# Minibinder mutations against a Nitrospina peptidase C-terminal domain protein

A tryptophan stands at the start of one of the strands in this site, just past a short loop. It belongs to the target, a peptidase C-terminal archaeal/bacterial domain-containing protein from Nitrospina, of which the sequence here may be a single domain. All structures and binding outcomes below were computed, not measured.

Target: MMRLFAAILLGMLVCTPAWAGQKSVELTASIPAHEWNSTRLQNVYQGSTLNFELTSDEEIRVLLLDKEGFQKYPQIDRALFQSVASHEIKFSVITPKSGDYYLVVDNTAGDLQVHYLARIEARTNVMAEKSRPWVMAHR

Starting binder, 65 residues: MPEPKKKAPFDFGDDDMPVYFFGSSSDDDDITVRVTDDDGRRRTYEYRFDDDLDRFVLYRFREDR

Co-folded model of the target and the binder:
Amino acid sequence: MMRLFAAILLGMLVCTPAWAGQKSVELTASIPAHEWNSTRLQNVYQGSTLNFELTSDEEIRVLLLDKEGFQKYPQIDRALFQSVASHEIKFSVITPKSGDYYLVVDNTAGDLQVHYLARIEARTNVMAEKSRPWVMAHR
Amino acid sequence: MPEPKKKAPFDFGDDDMPVYFFGSSSDDDDITVRVTDDDGRRRTYEYRFDDDLDRFVLYRFREDR
Repeated sequence: MMRLFAAILLGMLVCTPAWAGQKSVELTASIPAHEWNSTRLQNVYQGSTLNFELTSDEEIRVLLLDKEGFQKYPQIDRALFQSVASHEIKFSVITPKSGDYYLVVDNTAGDLQVHYLARIEARTNVMAEKSRPWVMAHR
Repeated sequence: MPEPKKKAPFDFGDDDMPVYFFGSSSDDDDITVRVTDDDGRRRTYEYRFDDDLDRFVLYRFREDR
């Protein structure tokens, strides 16, 4: 696949934790009418600031869920953020616990395909004490 | 009203990618992911729907300096 064991080029000697400092993701995608998708943010540490900005050519709904909330989706009991239908959605959260988070982009009420752009920024304070030796990077 | 079903995730791929997709995406449009690190290094992943595999696959990878 790639030289993953090369530990992101610099290896252990540089001690670069995942999501340390600031990392951003810009994502473009589309969703058919009446469907939805999600983007999992993996291994986000407690107390990280996540900033989201989504824009789209048709109205979408956006939710941010933790793992337990996503397991119940589309039943919505526990959302860290939930929007109304809109062409532009901006929000921020501070993560209450370490783990995976799910950005759900919902076009189930839409009669048209939607094209969207999502900007995701994560700022993590300090992760040096946390160990990740045997963690599978995927899920 | 029936609830929409979660679809199986599709993995974009390597440990350097901090996000994963799953659910529906239109198969006639590409998916593009750009990751920018603190030092300004940017990586671009492009995924295209493969009709034979019936799923999105990594089509192009670029690293910007």

The binder's first strand paired with the target strand running from Trp36 to Gln42, and its second with the target's Gln22 to Ser30. Mutations are always in the binder, and each design was compared with its parent, the best design up to that point.

## 1. Pro4 to Tyr

Predicted affinity after Pro4 to Tyr turned out about the same. Both residues rested against the target's Trp36 from a binder loop, so the aromatic ring apparently added little. The parent was kept.

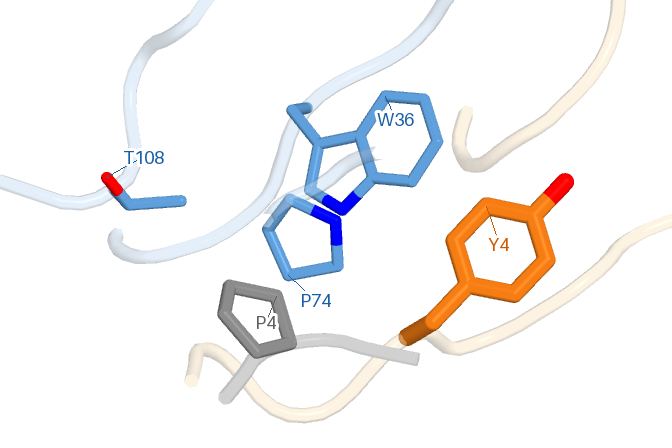
Pro4 to Tyr near the target's Trp36, Pro74 and Thr108, with the old side chain gray, the new one orange and target residues blue. Dashes in these pictures mark polar contacts in a single prediction; the text goes by what most predictions agree on, which may be fewer bonds.

## 2. Glu3 to Arg, Phe12 to Arg, Tyr20 to Thr and Phe21 to Ile

Together, these four mutations were predicted to improve binding. Loop positions 3 and 12 had no stable target contact before or after. In the first strand, Thr20 kept the backbone hydrogen bond to the target's Arg40 but gave up the tyrosine's packing on Arg40 and His138, while Ile21 still lay against the target's Leu27.

Threonine and isoleucine are β-branched and favor strands, which may have helped. However, the pose shifted and no mutation was tested alone. This design became the parent.

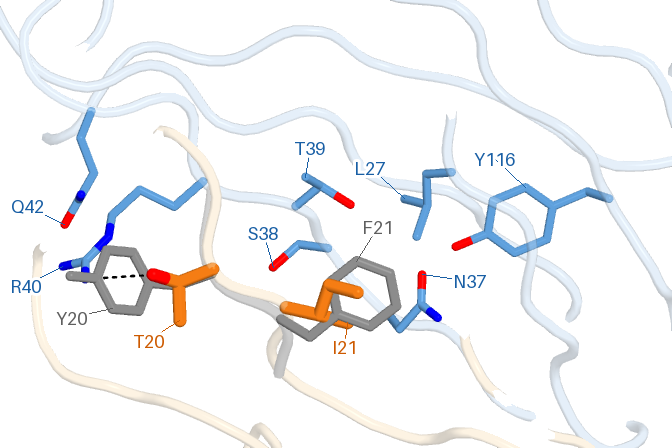
Tyr20 to Thr and Phe21 to Ile beside the target's Leu27, Thr39 and Arg40.

## 3. Lys5 to Arg

In silico, Lys5 to Arg did not appreciably alter affinity. The loop lysine had no lasting target contact, and arginine, with the same charge, only grazed the target's Glu35. It was not retained.

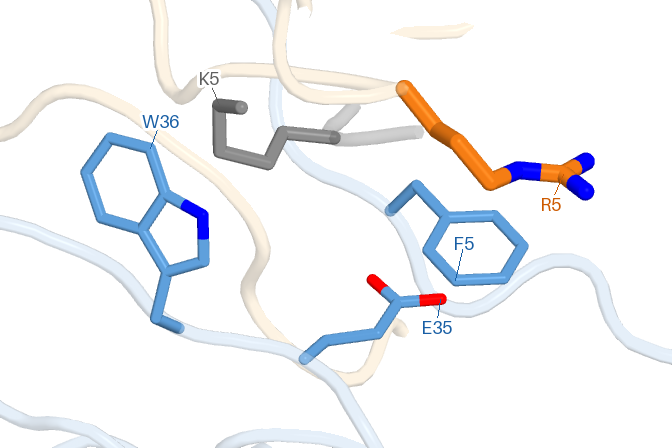
Lys5 to Arg near the target's Glu35 and Trp36.

## 4. Asp15 to Ser, Ile31 to Arg, Arg34 to Ile and Asp38 to Gln

Versus the parent, this variant was probably a far weaker binder, and it could not be placed reliably on the target. In the parent, Asp15 had brushed the target's Thr16, and Ile31 its Leu27 to Ala29. Arg34 and Asp38 had made backbone hydrogen bonds to the target's Glu26 and Gln22. Three mutations lay in or just beyond the second strand and may have disturbed its pairing. All four were dropped.

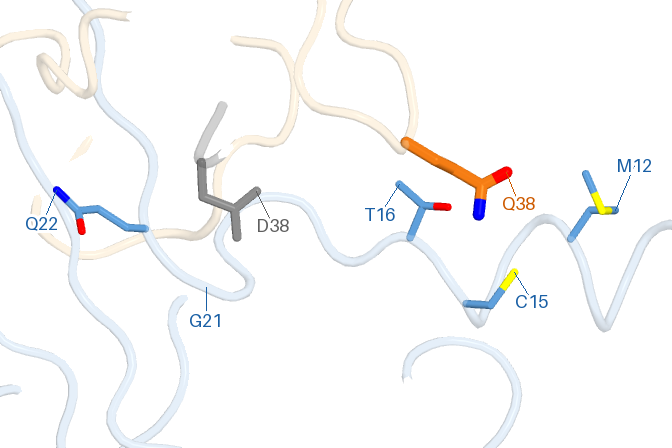
Asp38 to Gln near the target's Gly21 and Gln22, with the variant laid onto the parent's pose.

## 5. Pro2 to Leu and Asp11 to Ala

This pair of mutations was computed to be equivalent to the parent. Neither loop position had held on to the target before. Leu2 now skimmed the target's His34, Ala11 stayed free, and the binder's Ile31 settled onto the target's Ala29. The parent stayed.

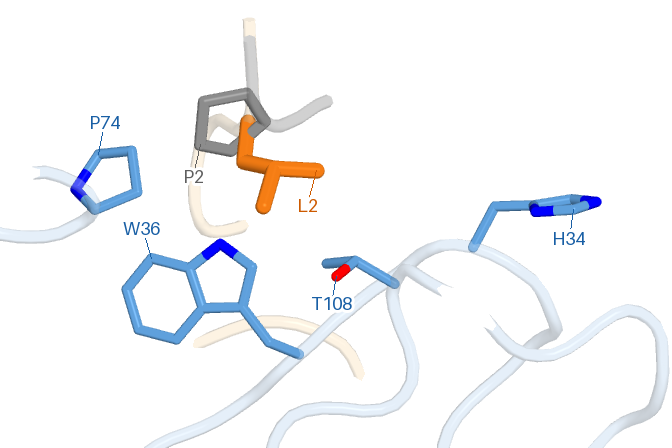
Pro2 to Leu near the target's His34 and Trp36.

## 6. Lys5 to Ile, Asp14 to Tyr, Pro18 to Ser and Val33 to Trp

With these mutations, the binder was expected to bind much less readily. Positions 5 and 14 remained without stable contacts. Pro18, just before the first strand, had packed on the target's Ala18, Trp19 and Lys23 and hydrogen-bonded through its backbone to Trp19. Serine lost all of this, although it kept the backbone bond to the target's Gln42 and added another bond there.

In the second strand, Trp33 pressed on the target's Leu27, which valine had only brushed. Losing the rigid proline or adding this bulk could have outweighed the few new contacts. The set was discarded.

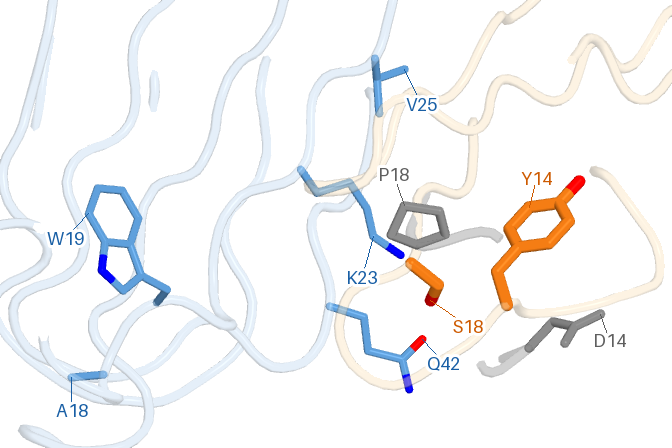
Pro18 to Ser and Asp14 to Tyr, with the target's Ala18, Trp19, Lys23 and Gln42.

## 7. Phe22 to Tyr

Modelled affinity following Phe22 to Tyr was essentially unchanged. This first-strand residue kept its backbone bond to the target's Ser38 and its packing on Arg40, and gained a hydrogen bond to Arg40. That bond may have done little more than replace one to water. Phenylalanine stayed.

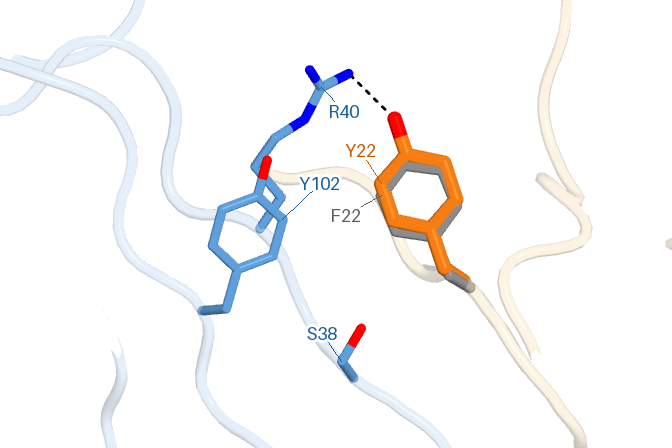
Phe22 to Tyr among the target's Ser38, Arg40 and Tyr102.

## 8. Gly23 to Trp and Val33 to His

Making these two mutations would probably compromise binding severely. Gly23, just after the first strand, had lightly touched the target's Trp36 and Asn37, as Val33 had its Val25 to Leu27. The variant had no trustworthy pose. Crowding by either larger side chain was plausible, and neither was kept.

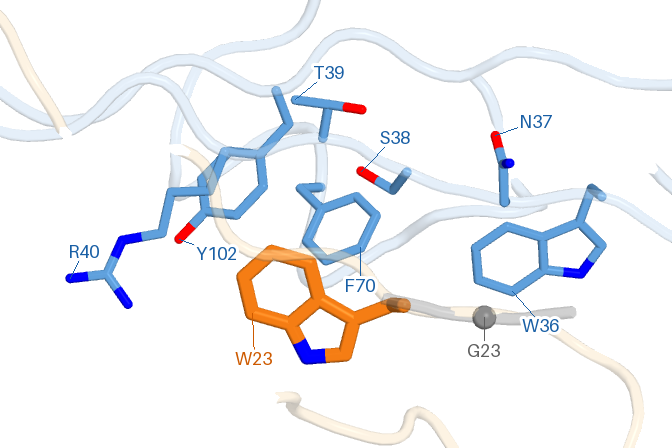
Gly23 to Trp near the target's Trp36, Asn37 and Ser38.

## 9. Asp15 to Ser and Asp37 to Leu

In silico, this pair lowered affinity sharply. Asp37, in the second strand, had formed a salt bridge with the target's Lys23, whereas leucine merely brushed Gln22. Ser15 lost a faint contact with the target's Thr16. The binder's Val35 also left the target's Lys23 and Val25, and its Ser26 lost a hydrogen bond to Ser30. The missing charge partner was the likeliest cause, though it was not isolated. The parent was retained.

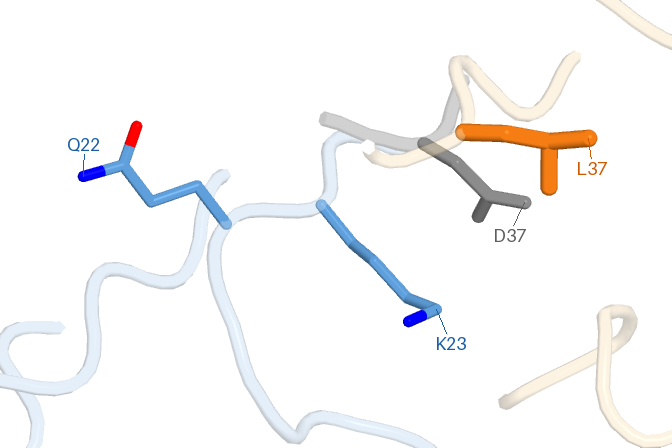
Asp37 to Leu beside the target's Gln22 and Lys23.

## 10. Ser25 to Ala

Against the parent, the Ser25 to Ala variant was probably the stronger binder. Serine, in the loop between the first two strands, had lain loosely by the target's Ser30, Pro32 and Asn37 without a steady hydrogen bond. Alanine stayed near the first two, and the binder's Ile21 gained packing on Asn37. Removing a poorly paired hydroxyl may have let the loop sit better. This became the parent.

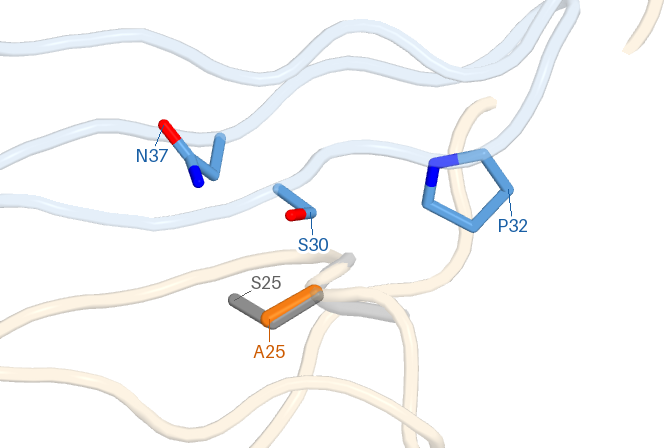
Ser25 to Ala near the target's Ser30, Pro32 and Asn37.

## 11. Arg12 to His and Asp30 to Met

The computed comparison put this pair level with the parent. His12 lost arginine's glancing contact with the target's His138, and Met30 was as loosely placed by the target's Thr28 and Ala29 as aspartate had been. The binder's Ile21 came off the target's Asn37 at no evident cost. Neither mutation was carried forward.

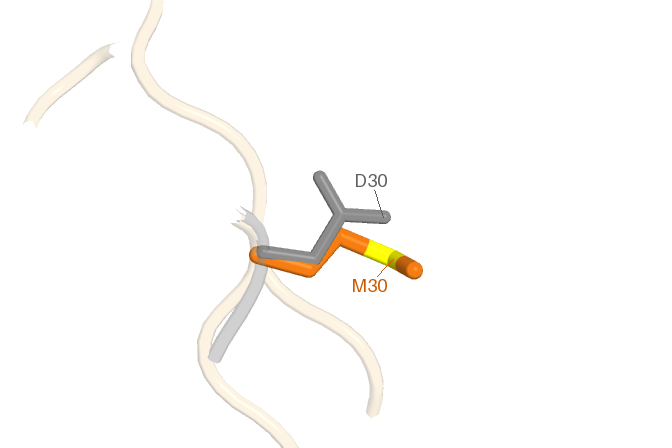
Asp30 to Met, with no target residue close enough to be drawn.

## 12. Ile31 to Leu

With Ile31 to Leu, the binder was predicted to bind less readily. Isoleucine had lightly touched the target's Leu27 to Ala29, and leucine packed more firmly on Ala29. The binder's Met1 reached the target's Pro74, while Ile21 left Asn37, as in design 11. These contacts did not explain the decline, but the second strand may prefer a β-branched residue here. Isoleucine stayed.

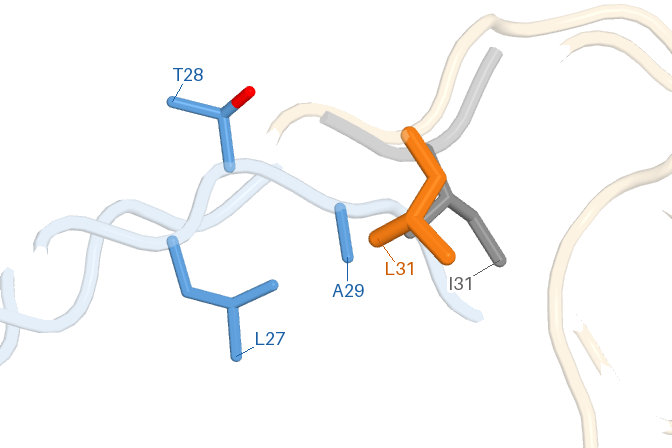
Ile31 to Leu beside the target's Leu27, Thr28 and Ala29.

## 13. Pro9 to Leu and Phe22 to Leu

Predicted affinity after these two mutations came out higher. Loop position 9 made no stable contact either way. Leu22 kept the backbone bond to the target's Ser38 but traded packing on Arg40 for Phe70 and Tyr102. The binder's Lys6 also reached Phe70, and its Val19 met the target's Leu41. Leucine plausibly fitted this aromatic patch better than a rigid ring, although position 9 may have contributed. This design became the parent.

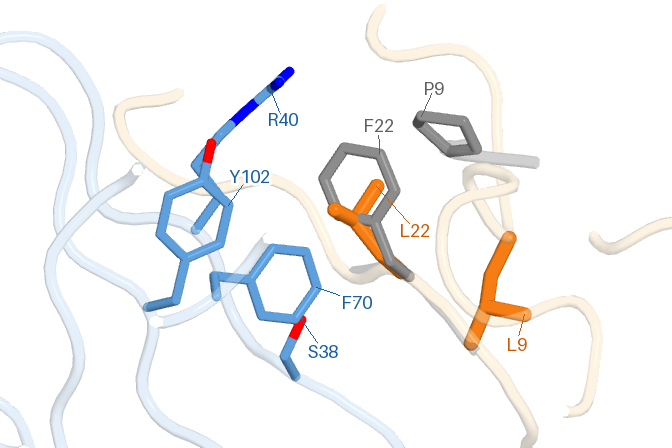
Phe22 to Leu and Pro9 to Leu, with the target's Ser38, Arg40, Phe70 and Tyr102.

## 14. Asp29 to Leu and Arg43 to Asp

Binding would probably be badly compromised by this pair. Asp29, in the loop before the second strand, had hydrogen-bonded to the target's Ser30, Gln113 and His115, whereas leucine only rested on His115. Asp43, in the third strand, removed a positive charge from beside the target's Lys23 but formed no salt bridge. Packing by the binder's Lys5, Lys6 and Val19 was also lost. The broken polar network seemed the likelier cause, and both mutations were dropped.

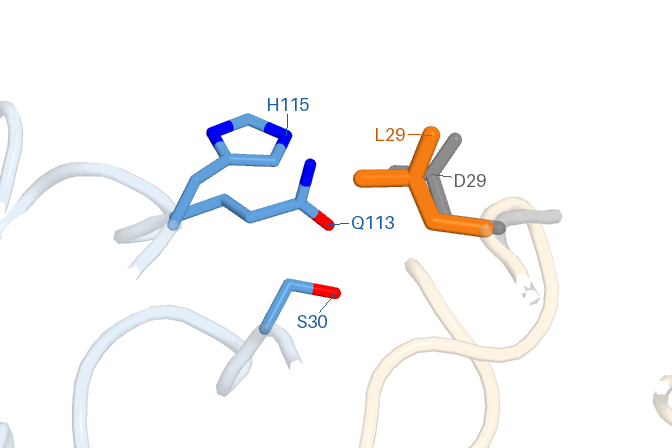
Asp29 to Leu by the target's Ser30, Gln113 and His115, with the parent laid onto the new pose.

## 15. Leu22 to His, Ser26 to His, Val35 to Tyr and Asp38 to Met

In silico, these four mutations greatly reduced affinity and left no dependable pose. All replaced interface residues. Leu22 had packed on the target's Phe70 and Tyr102, Ser26 had hydrogen-bonded to its Ser30 and Gln113, Val35 had packed on its Lys23 and Val25, and Asp38 had paired with its Gln22. Their effects could not be separated, and the parent was kept.

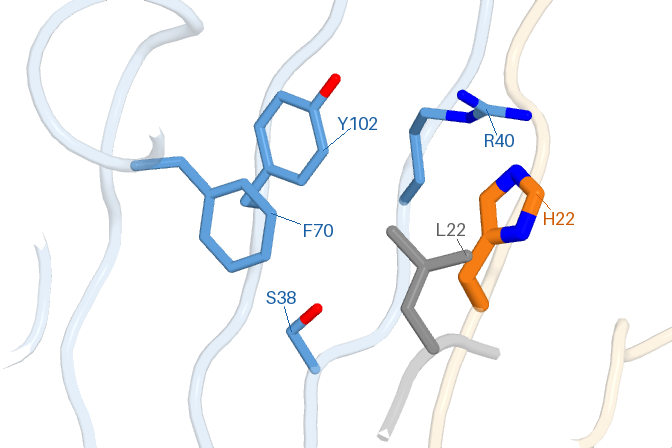
Leu22 to His near the target's Phe70 and Tyr102, with the variant laid onto the parent's pose.

## 16. Leu22 to Gln and Val35 to Asp

Relative to the parent, this variant was probably much the weaker binder. Gln22 held the backbone bond to the target's Ser38 but no longer packed on Phe70 or Tyr102. Asp35 stayed on the target's Val25 and lost Lys23, despite the opposite charge. The binder's Asp37 lost its salt bridge, and Lys5 and Lys6 their packing. Polar groups probably suited one or both of these nonpolar contacts poorly. Neither was retained.

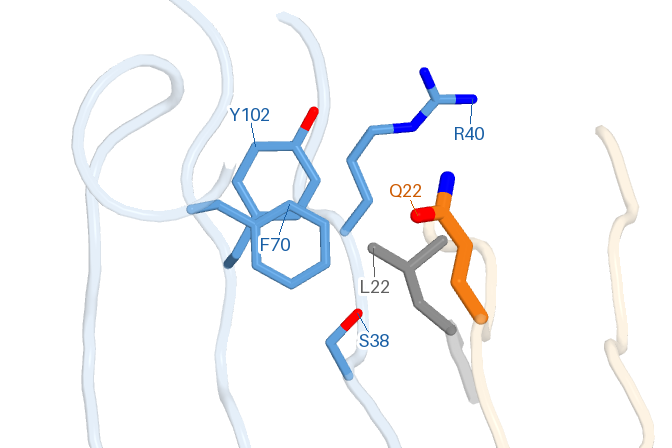
Leu22 to Gln near the target's Phe70 and Tyr102, with the parent laid onto the new pose.

## 17. Gly23 to Leu

Gly23 to Leu was computed to bind far worse than the parent. Leucine packed on the target's Asn37, which glycine had only brushed, but the binder's Ser24 lost its backbone bond to Asn37 and its packing on Glu35. The binder's Lys6 also left the target's Phe70, and new hydrogen bonds from Asp27 to the target's Ser30 and Gln113 did not compensate. Consistent with design 8, the loop seemed to need glycine's small size or flexibility, and glycine stayed.

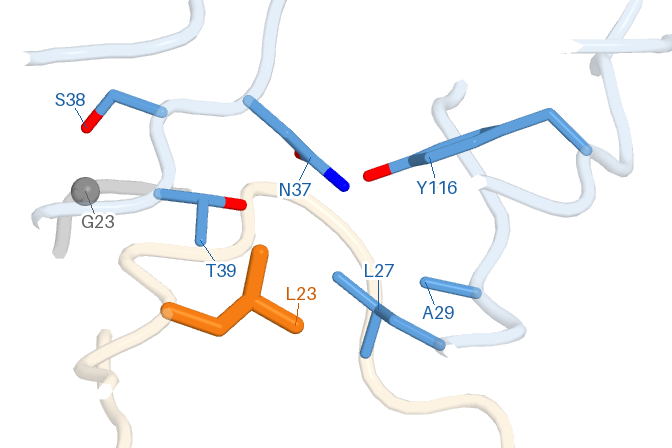
Gly23 to Leu near the target's Leu27, Ala29 and Asn37, with the parent laid onto the new pose.

## What the target wants from a binder

Design 13 was the best overall, with a confidently modelled interface and far better predicted binding than the start. It carried Glu3 to Arg, Pro9 to Leu, Phe12 to Arg, Tyr20 to Thr, Phe21 to Ile, Phe22 to Leu and Ser25 to Ala.

Final binder: MPRPKKKALFDRGDDDMPVTILGSASDDDDITVRVTDDDGRRRTYEYRFDDDLDRFVLYRFREDR

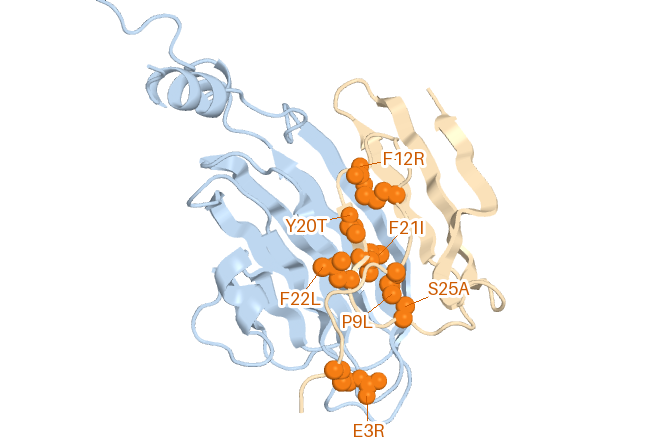
The final complex, with the target pale blue, the binder pale orange and side chains that differ from the start as orange spheres.

The predictions favored backbone pairing along two target strands, through binder positions 18 to 24 on one and 26 to 38 on the other. Moderately sized nonpolar side chains accompanied that pairing: Val19 on the target's Val25, Thr39 and Leu41, Ile21 on its Leu27, Leu22 on its Phe70 and Tyr102, and Val35 on its Lys23 and Val25. Isoleucine was preferred to leucine at binder position 31, and alanine to serine at 25.

The favored designs also kept short polar side chains, with Ser24 bonding to the target's Glu35, and Ser26 and Asp29 to the cluster of its Ser30, Gln113 and His115. The binder's Asp37 and Arg34 supplied opposite charges for the target's Lys23 and Glu26.

The clearest thing to avoid was bulk at the binder's Gly23. The predictions also disfavored leucine at 29 or 37, polar residues at 22 and 35, large rings at 33 and loss of Pro18, though each was seen only alongside other mutations. Designs confined to binder positions 2, 4, 5, 11, 12 and 30 made little predicted difference.